Researcher: The target is a putative Rho-like small GTPase from Eurotiales, possibly just one domain of it: MESPQDHKEVVTILLLGDPGCGKSTFLSAIKNIQARPRAETSYVPRRQLELLRDSDQPFLFDIRFSKKSFTLELYDTSSPDQHWSTLKPDVVLLAFDISNRETLDGLKKHGTGERIPVMMVGLKRDLRKEGEGIIYPQESYRIAQELRCDRYAECSAATGELMAETFEDLARLAGMTTTETGGQTQGGCVVC

The starting design is a 63-residue minibinder: MRKRLLFVRIFFSRDGEPPSEESRLQISFGVEAADPDEGAREVVEEYKRVFGEESLVKVRILN

The two are predicted to dock like this:
């Protein structure tokens, strides 16, 4: 009845970041949150997470807004078939480790020439500690501006801090790439 | 008074438009503050100081 081109049913995301910055744990934590029937206050610590396997890519997340639903197809560069190298993503997610400045500096190689939405995420925020070399949010934001990112968020898979909010922000950004009626919903994104 | 962790989202203006939920640039992070309203105010002032007093920003507390 209605034209299928009125909305996008699949949004492809490419997750980039240095090895060891926490990408796999981040994805595993998000999938765990999505799978739980009632995840109000109990957060699964990182060491208890069921880890996603690289061979299971792309990782799929069903997103439902009140008037729009779509699937996120997320690729990490750890995929054994290297399919991501020719991927034309709808959104790029740049990840770094808040406790490791080299991983932040490593993001600069992903260029400011992107014409698609980009989100930058600081992982392992629980490891931010007093002392020299601290990466404050203002510095991360300045780099996100240099990379022309649309979103920046910080989170911790170890503590659960800002995990749901970060994924909701990613889902909202991804929803903007669809040919939508409605776009983002009032009251936030429901992760399926 | 003891501090608590506030989750904040900052919305930046686009080409002179007032910042809104539809702003392209949004950032989210945690801030320790004893008073949520004071914490939000400090975030606004810090970002104006770093990026210029004429920066238009809106802050929302997420928790």

How does it sit on the target?

Modeller: Everything said here about binding, from structures to outcomes, is computed rather than measured. The binder's second strand pairs with a target strand, with Q26 and S28 forming backbone hydrogen bonds to target D150, Y152 and E154. On one side, binder F12, L25, I27 and F51 gather around target Y141, while E46 and Y47 meet target Q138. On the other, binder L5, F7 and L62 rest against target E161, L162 and E165. Binder R24 forms a salt bridge with target D150.

Researcher: What does S28A do, in the binder's second strand?

Modeller: Predicted binding is essentially unchanged, so the parent sequence stays. Alanine loses serine's contact with target A153, and binder L5 and L62 lose theirs too, but the backbone bonds to target Y152 and E154 survive. The serine hydroxyl appears dispensable.

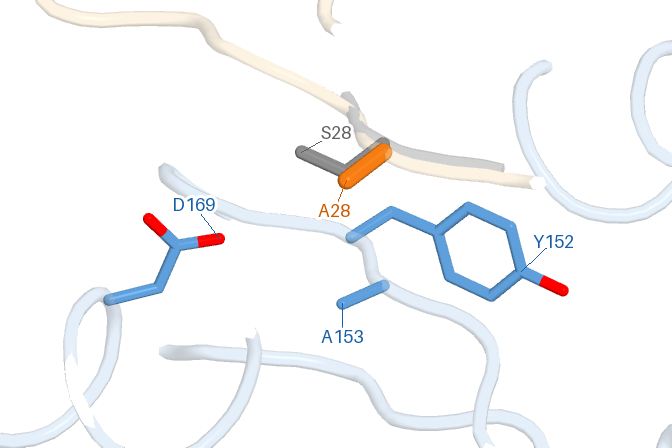
S28A beside target Y152, A153 and D169, with the old side chain gray, the new one orange and target residues blue. Only one of the repeated predictions is pictured each time, with dashes for its possible hydrogen bonds; only those that persist from model to model count as bonds in the text.

Researcher: And G30Q, further along that strand?

Modeller: Predicted binding is much weaker. Glycine only grazes target R125, E154 and L162, and with glutamine the binder has no reliable placement. There may be little room for a side chain here.

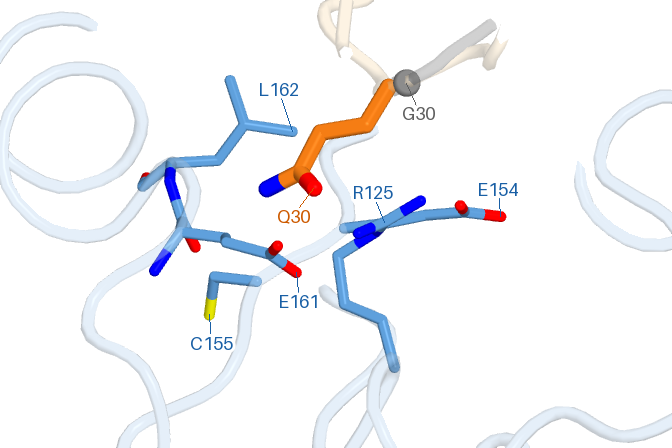
G30Q laid onto the parent's pose, with target R125, E154 and L162.

Researcher: What about Q26D, also in the second strand?

Modeller: It is expected to reduce affinity sharply. Besides pairing through its backbone, glutamine lies against target R151 and hydrogen-bonds to R172. Aspartate yields no trustworthy complex. It might seem suited to those arginines, but it is shorter, brings negative charge near target D150 and D169, and generally favors strands poorly. Any of these could contribute.

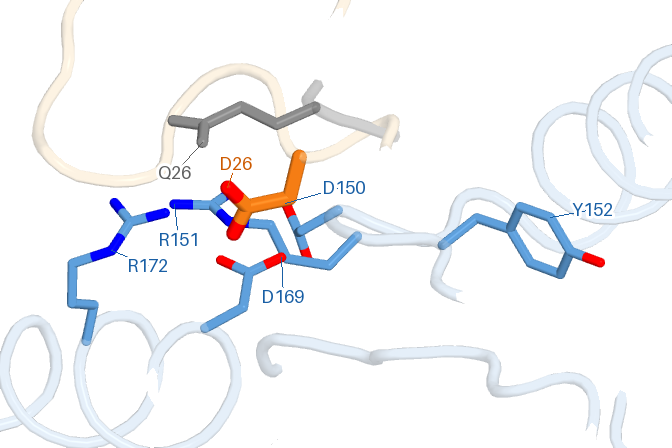
Q26D laid onto the parent's pose, with target D150, R151, D169 and R172.

Researcher: How does G30Y fare?

Modeller: This candidate is predicted to bind far more weakly. Glycine's light touch on target R125, E154 and L162 gives way to an uncertain arrangement. A bulky ring plausibly crowds this end of the paired strands.

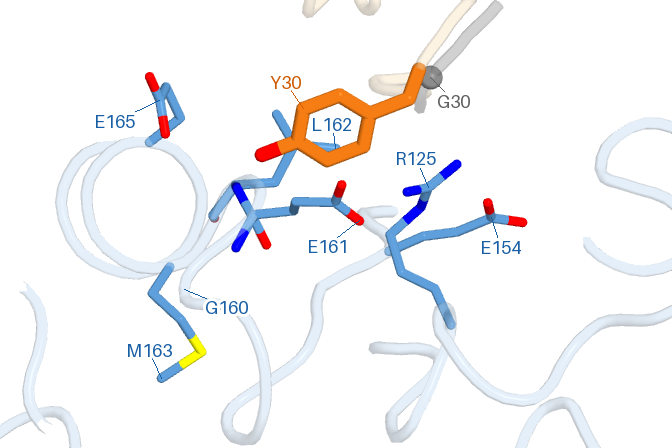
G30Y laid onto the parent's pose, with target R125, E154, E161 and L162.

Researcher: What happens with R24F, in the loop before the second strand?

Modeller: Predicted binding is weaker. Arginine supplies the salt bridge to target D150 and a hydrogen bond to the backbone of R151. Phenylalanine merely brushes both residues. Its ring has neither charge nor hydrogen-bond donors, which probably explains the loss.

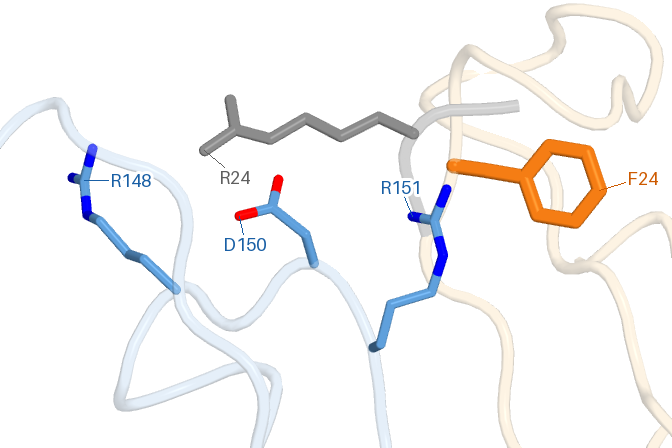
R24F with target R148, D150 and R151.

Researcher: And G30E?

Modeller: A large drop in affinity is expected, and the binder's position becomes unclear. Glutamate could in principle pair with target R125, but acidic E154 and E161 are also nearby. Since uncharged replacements suffer too, size or the loss of glycine's backbone freedom is a likelier common cause than charge.

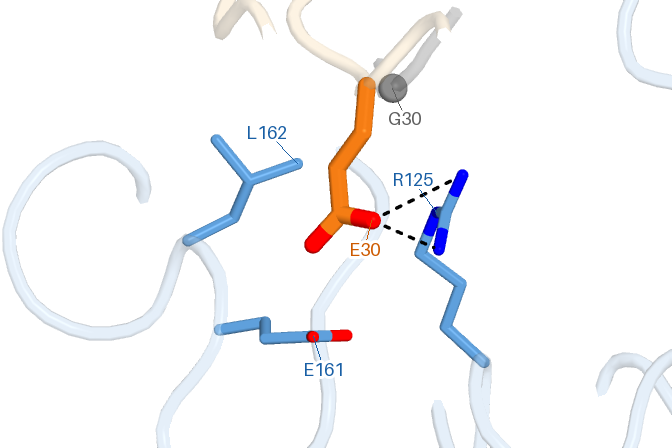
G30E with target R125, E161 and L162.

Researcher: What does R9Q do, in the binder's first strand?

Modeller: The mutation is expected to reduce affinity. Arginine sits close to target R172, so removing its charge might look helpful, yet glutamine leaves no dependable binding arrangement. The starting contacts don't explain this, though arginine may benefit from the nearby acidic target residues E165 and D169.

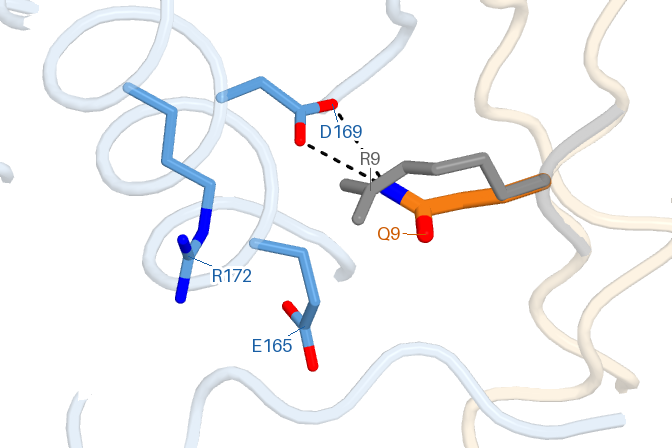
R9Q with target E165, D169 and R172.

Researcher: What about F12L, in the same strand?

Modeller: It is expected to enhance affinity, and this candidate becomes the parent sequence. Phenylalanine lies against target Y141, whereas leucine only skims Q145. Meanwhile binder I10 reaches Y141 and V50 reaches target Q138, although binder E46 loses its hydrogen bond to Q138. The smaller side chain may let its neighbors settle better against the target helix.

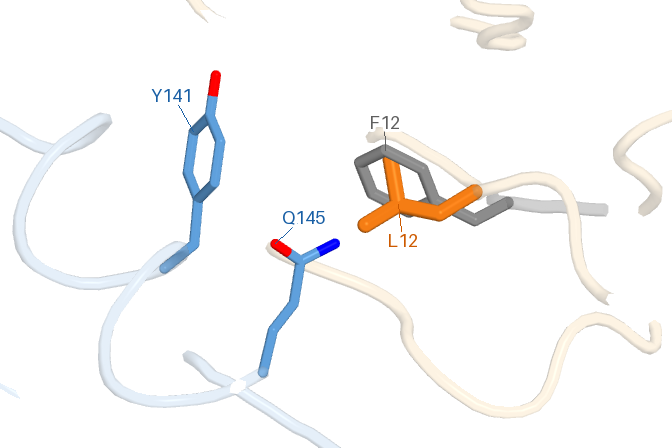
F12L with target Y141 and Q145.

Researcher: How does Q26W do on that background?

Modeller: Predicted binding is weaker. Tryptophan keeps glutamine's backbone bonds to target D150 and Y152 and its contact with R151. It also leans on R172, and binder V50 picks up target R142. The contacts don't account for the decline, and a larger touching surface is evidently no guarantee of improvement.

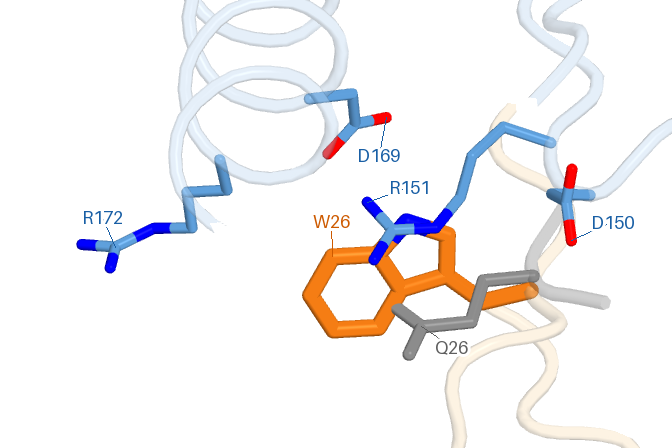
Q26W with target D150, R151, D169 and R172.

Researcher: And Q26L?

Modeller: Predicted affinity is about level, so the parent sequence is kept. The binder shifts, however. Leucine retains the backbone pairing with target Y152 but trades D150 and R151 for Y141. Binder R9 gains a salt bridge to target E168, and L25 and I27 find new contacts, while F7, I10 and R24 each give something up. The gains and losses seem to cancel.

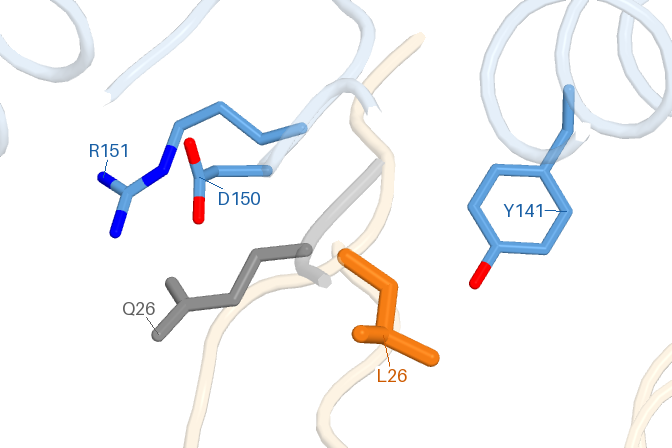
Q26L with target Y141, D150 and R151.

Researcher: What does E46Q do, in the binder's helix?

Modeller: Affinity is expected to fall. Glutamate rests against target Q138, while glutamine hardly reaches it. The two are nearly the same shape, so the negative charge may matter, although the parent shows no salt bridge from this position to the target.

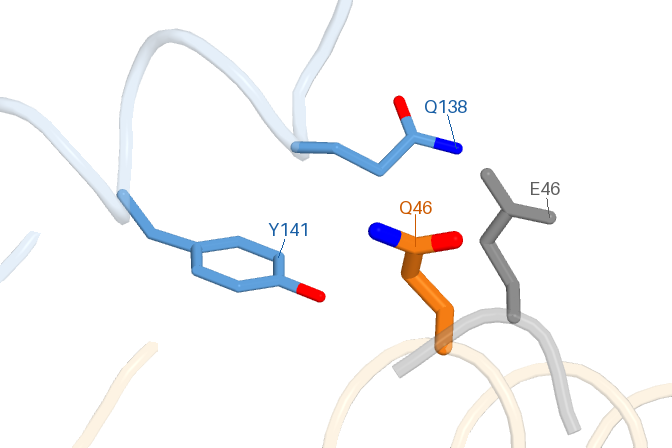
E46Q with target Q138 and Y141.

Researcher: What about F51K, further along the helix?

Modeller: Predicted binding is far weaker. Phenylalanine covers target Y141 and R142, and with lysine no convincing complex emerges. The mutation removes a broad nonpolar surface and puts positive charge near an arginine, both plausibly costly.

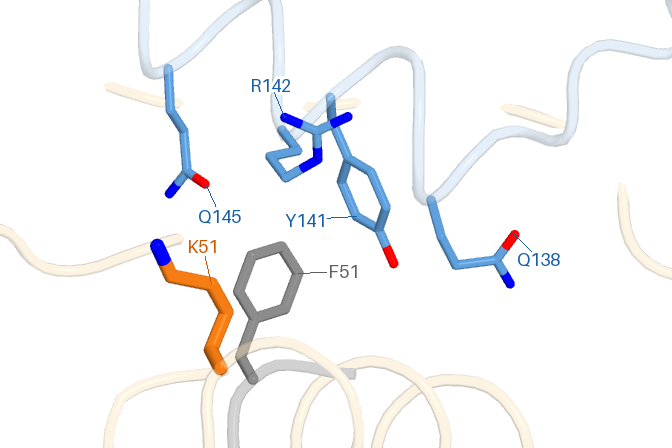
F51K with target Q138, Y141, R142 and Q145.

Researcher: How does G30Q behave now that the parent carries F12L?

Modeller: It is expected to reduce affinity here too, though less severely. Where glycine just grazes target R125 and L162, glutamine presses against both and hydrogen-bonds to R125. But binder L5 and F7 lose target E161, and L62 loses E165. The added side chain seems to win local contacts by displacing the neighboring patch.

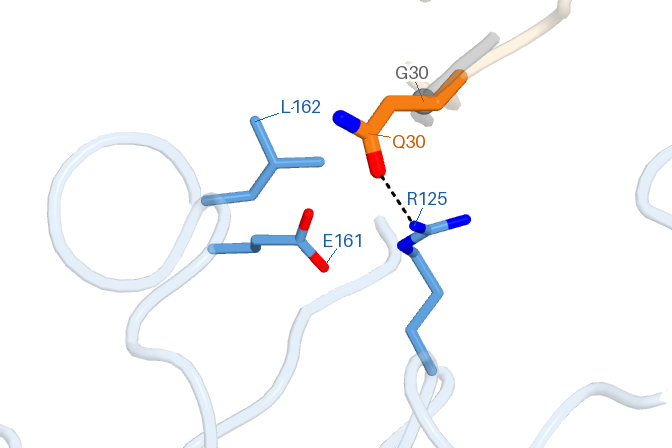
G30Q with target R125, E161 and L162.

Researcher: And L25K, in the loop leading into the second strand?

Modeller: This candidate has much weaker predicted binding. Leucine nestles against target Q145, D150 and R151, whereas the lysine version cannot be placed with any certainty. Despite the acidic D150 nearby, the spot appears to suit a branched nonpolar side chain better than a charged one.

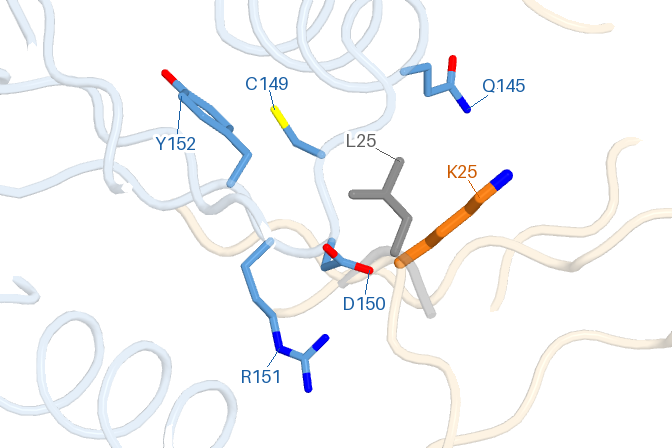
L25K laid onto the parent's pose, with target Q145, D150 and R151.

Researcher: What happens with F7M, in the first strand?

Modeller: Predicted binding weakens. Phenylalanine spans target E161, L162 and E165, but methionine holds only L162. A flat ring probably covers the leucine and the glutamates' carbon chains better than a narrow, flexible side chain can.

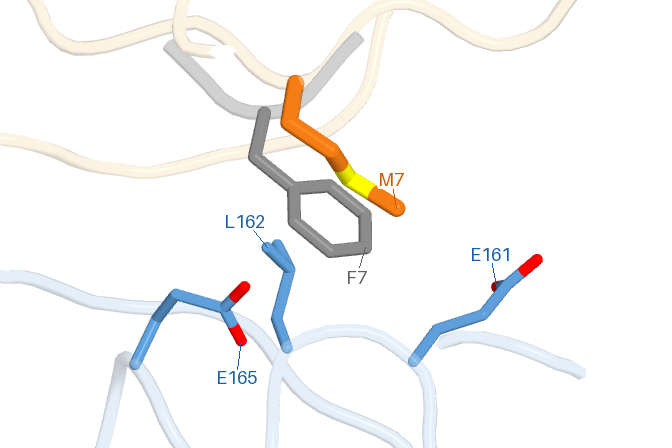
F7M with target E161, L162 and E165.

Researcher: And F7Y?

Modeller: Predicted binding is stronger, and F7Y joins F12L in the parent sequence. Tyrosine preserves the ring's contacts with target E161, L162 and E165 and adds a hydrogen bond to the backbone of L162. That bond likely outweighs binder I10 losing touch with target Y141.

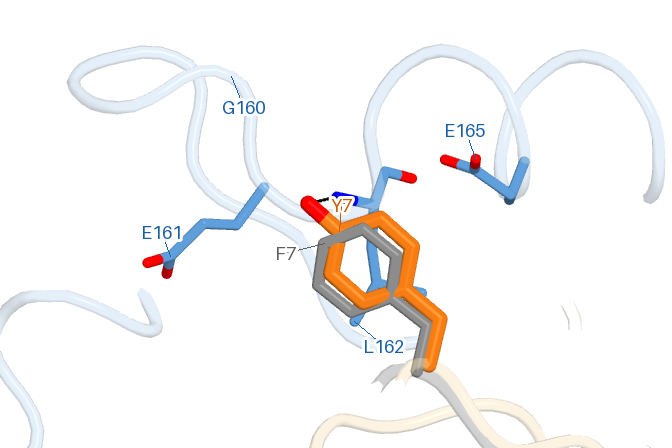
F7Y with target G160, E161, L162 and E165.

Researcher: What does V50I do, in the helix?

Modeller: The mutation is expected to enhance affinity and is carried forward. Both valine and isoleucine rest on target Q138, and the extra carbon may make the fit snugger. A backbone hydrogen bond also appears between binder E21 and target R172, away from the mutation, so the source of the gain is uncertain.

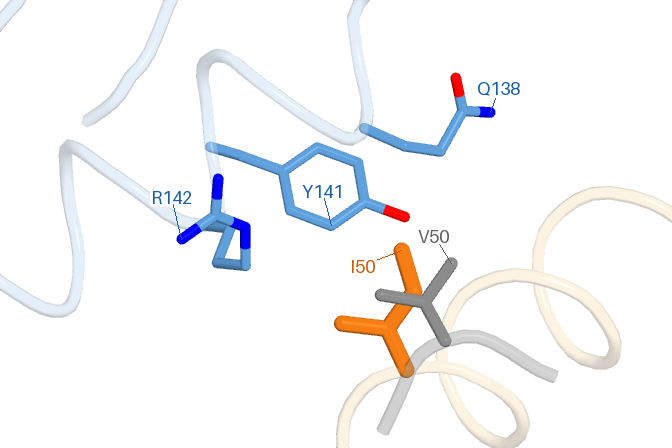
V50I with target Q138, Y141 and R142.

Researcher: What about F51H?

Modeller: A steep loss of affinity is predicted. Phenylalanine now lies across target Y141, R142 and Q145, while histidine makes only glancing contact with Y141 and Q145. Binder I10 regains Y141, but F29 loses it and E21 loses its bond to target R172. Together with lysine, this suggests the site needs a large nonpolar surface that a small polar ring cannot supply.

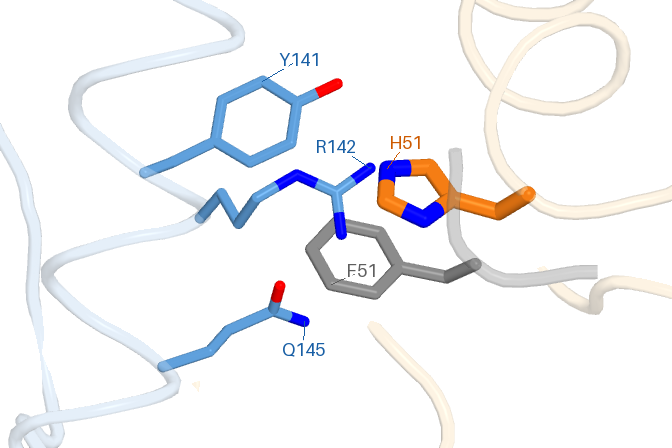
F51H with target Y141, R142 and Q145.

Researcher: Which design is best overall?

Modeller: F7Y+F12L+V50I, which has a confidently modelled interface and much stronger predicted binding than the starting design. Its sequence is: MRKRLLYVRIFLSRDGEPPSEESRLQISFGVEAADPDEGAREVVEEYKRIFGEESLVKVRILN

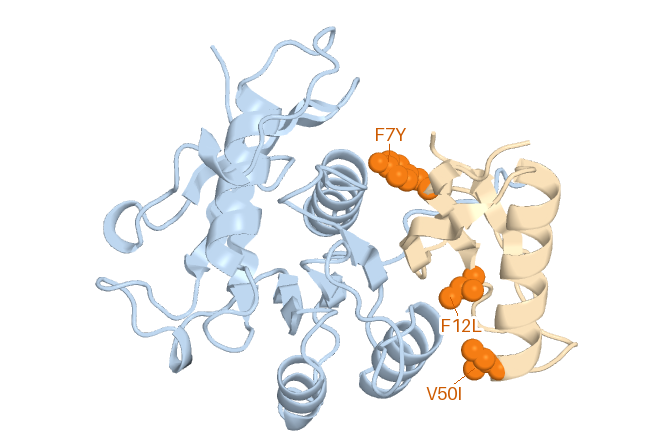
The whole final complex, with the target pale blue, the binder pale orange and the F7Y, F12L and V50I side chains as orange spheres.

Researcher: So what does this target want from a binder?

Modeller: The predictions favor a strand that pairs with target D150, Y152 and E154 through binder positions 26 and 28. Serine or alanine serves at 28. Glutamine suits 26, where leucine is tolerated with a shifted pose but aspartate and tryptophan are disfavored. Position 30 does best as glycine.

Against the target helix bearing Q138 and Y141, they favor nonpolar side chains of the proper size: phenylalanine at binder position 51, isoleucine at 50 and leucine rather than phenylalanine at 12, with I27, F29 and Y47 also meeting Y141 in the final model. On the other flank, tyrosine at binder position 7 covers target E161, L162 and E165 and bonds to the target backbone.

They also favor keeping binder L25 and R24 beside target D150, along with the charged R9 and E46. The changes to avoid are lysine at 25, lysine or histidine at 51, methionine at 7, and side chains at 30 like those tried, which can gain a local contact at the expense of the wider interface.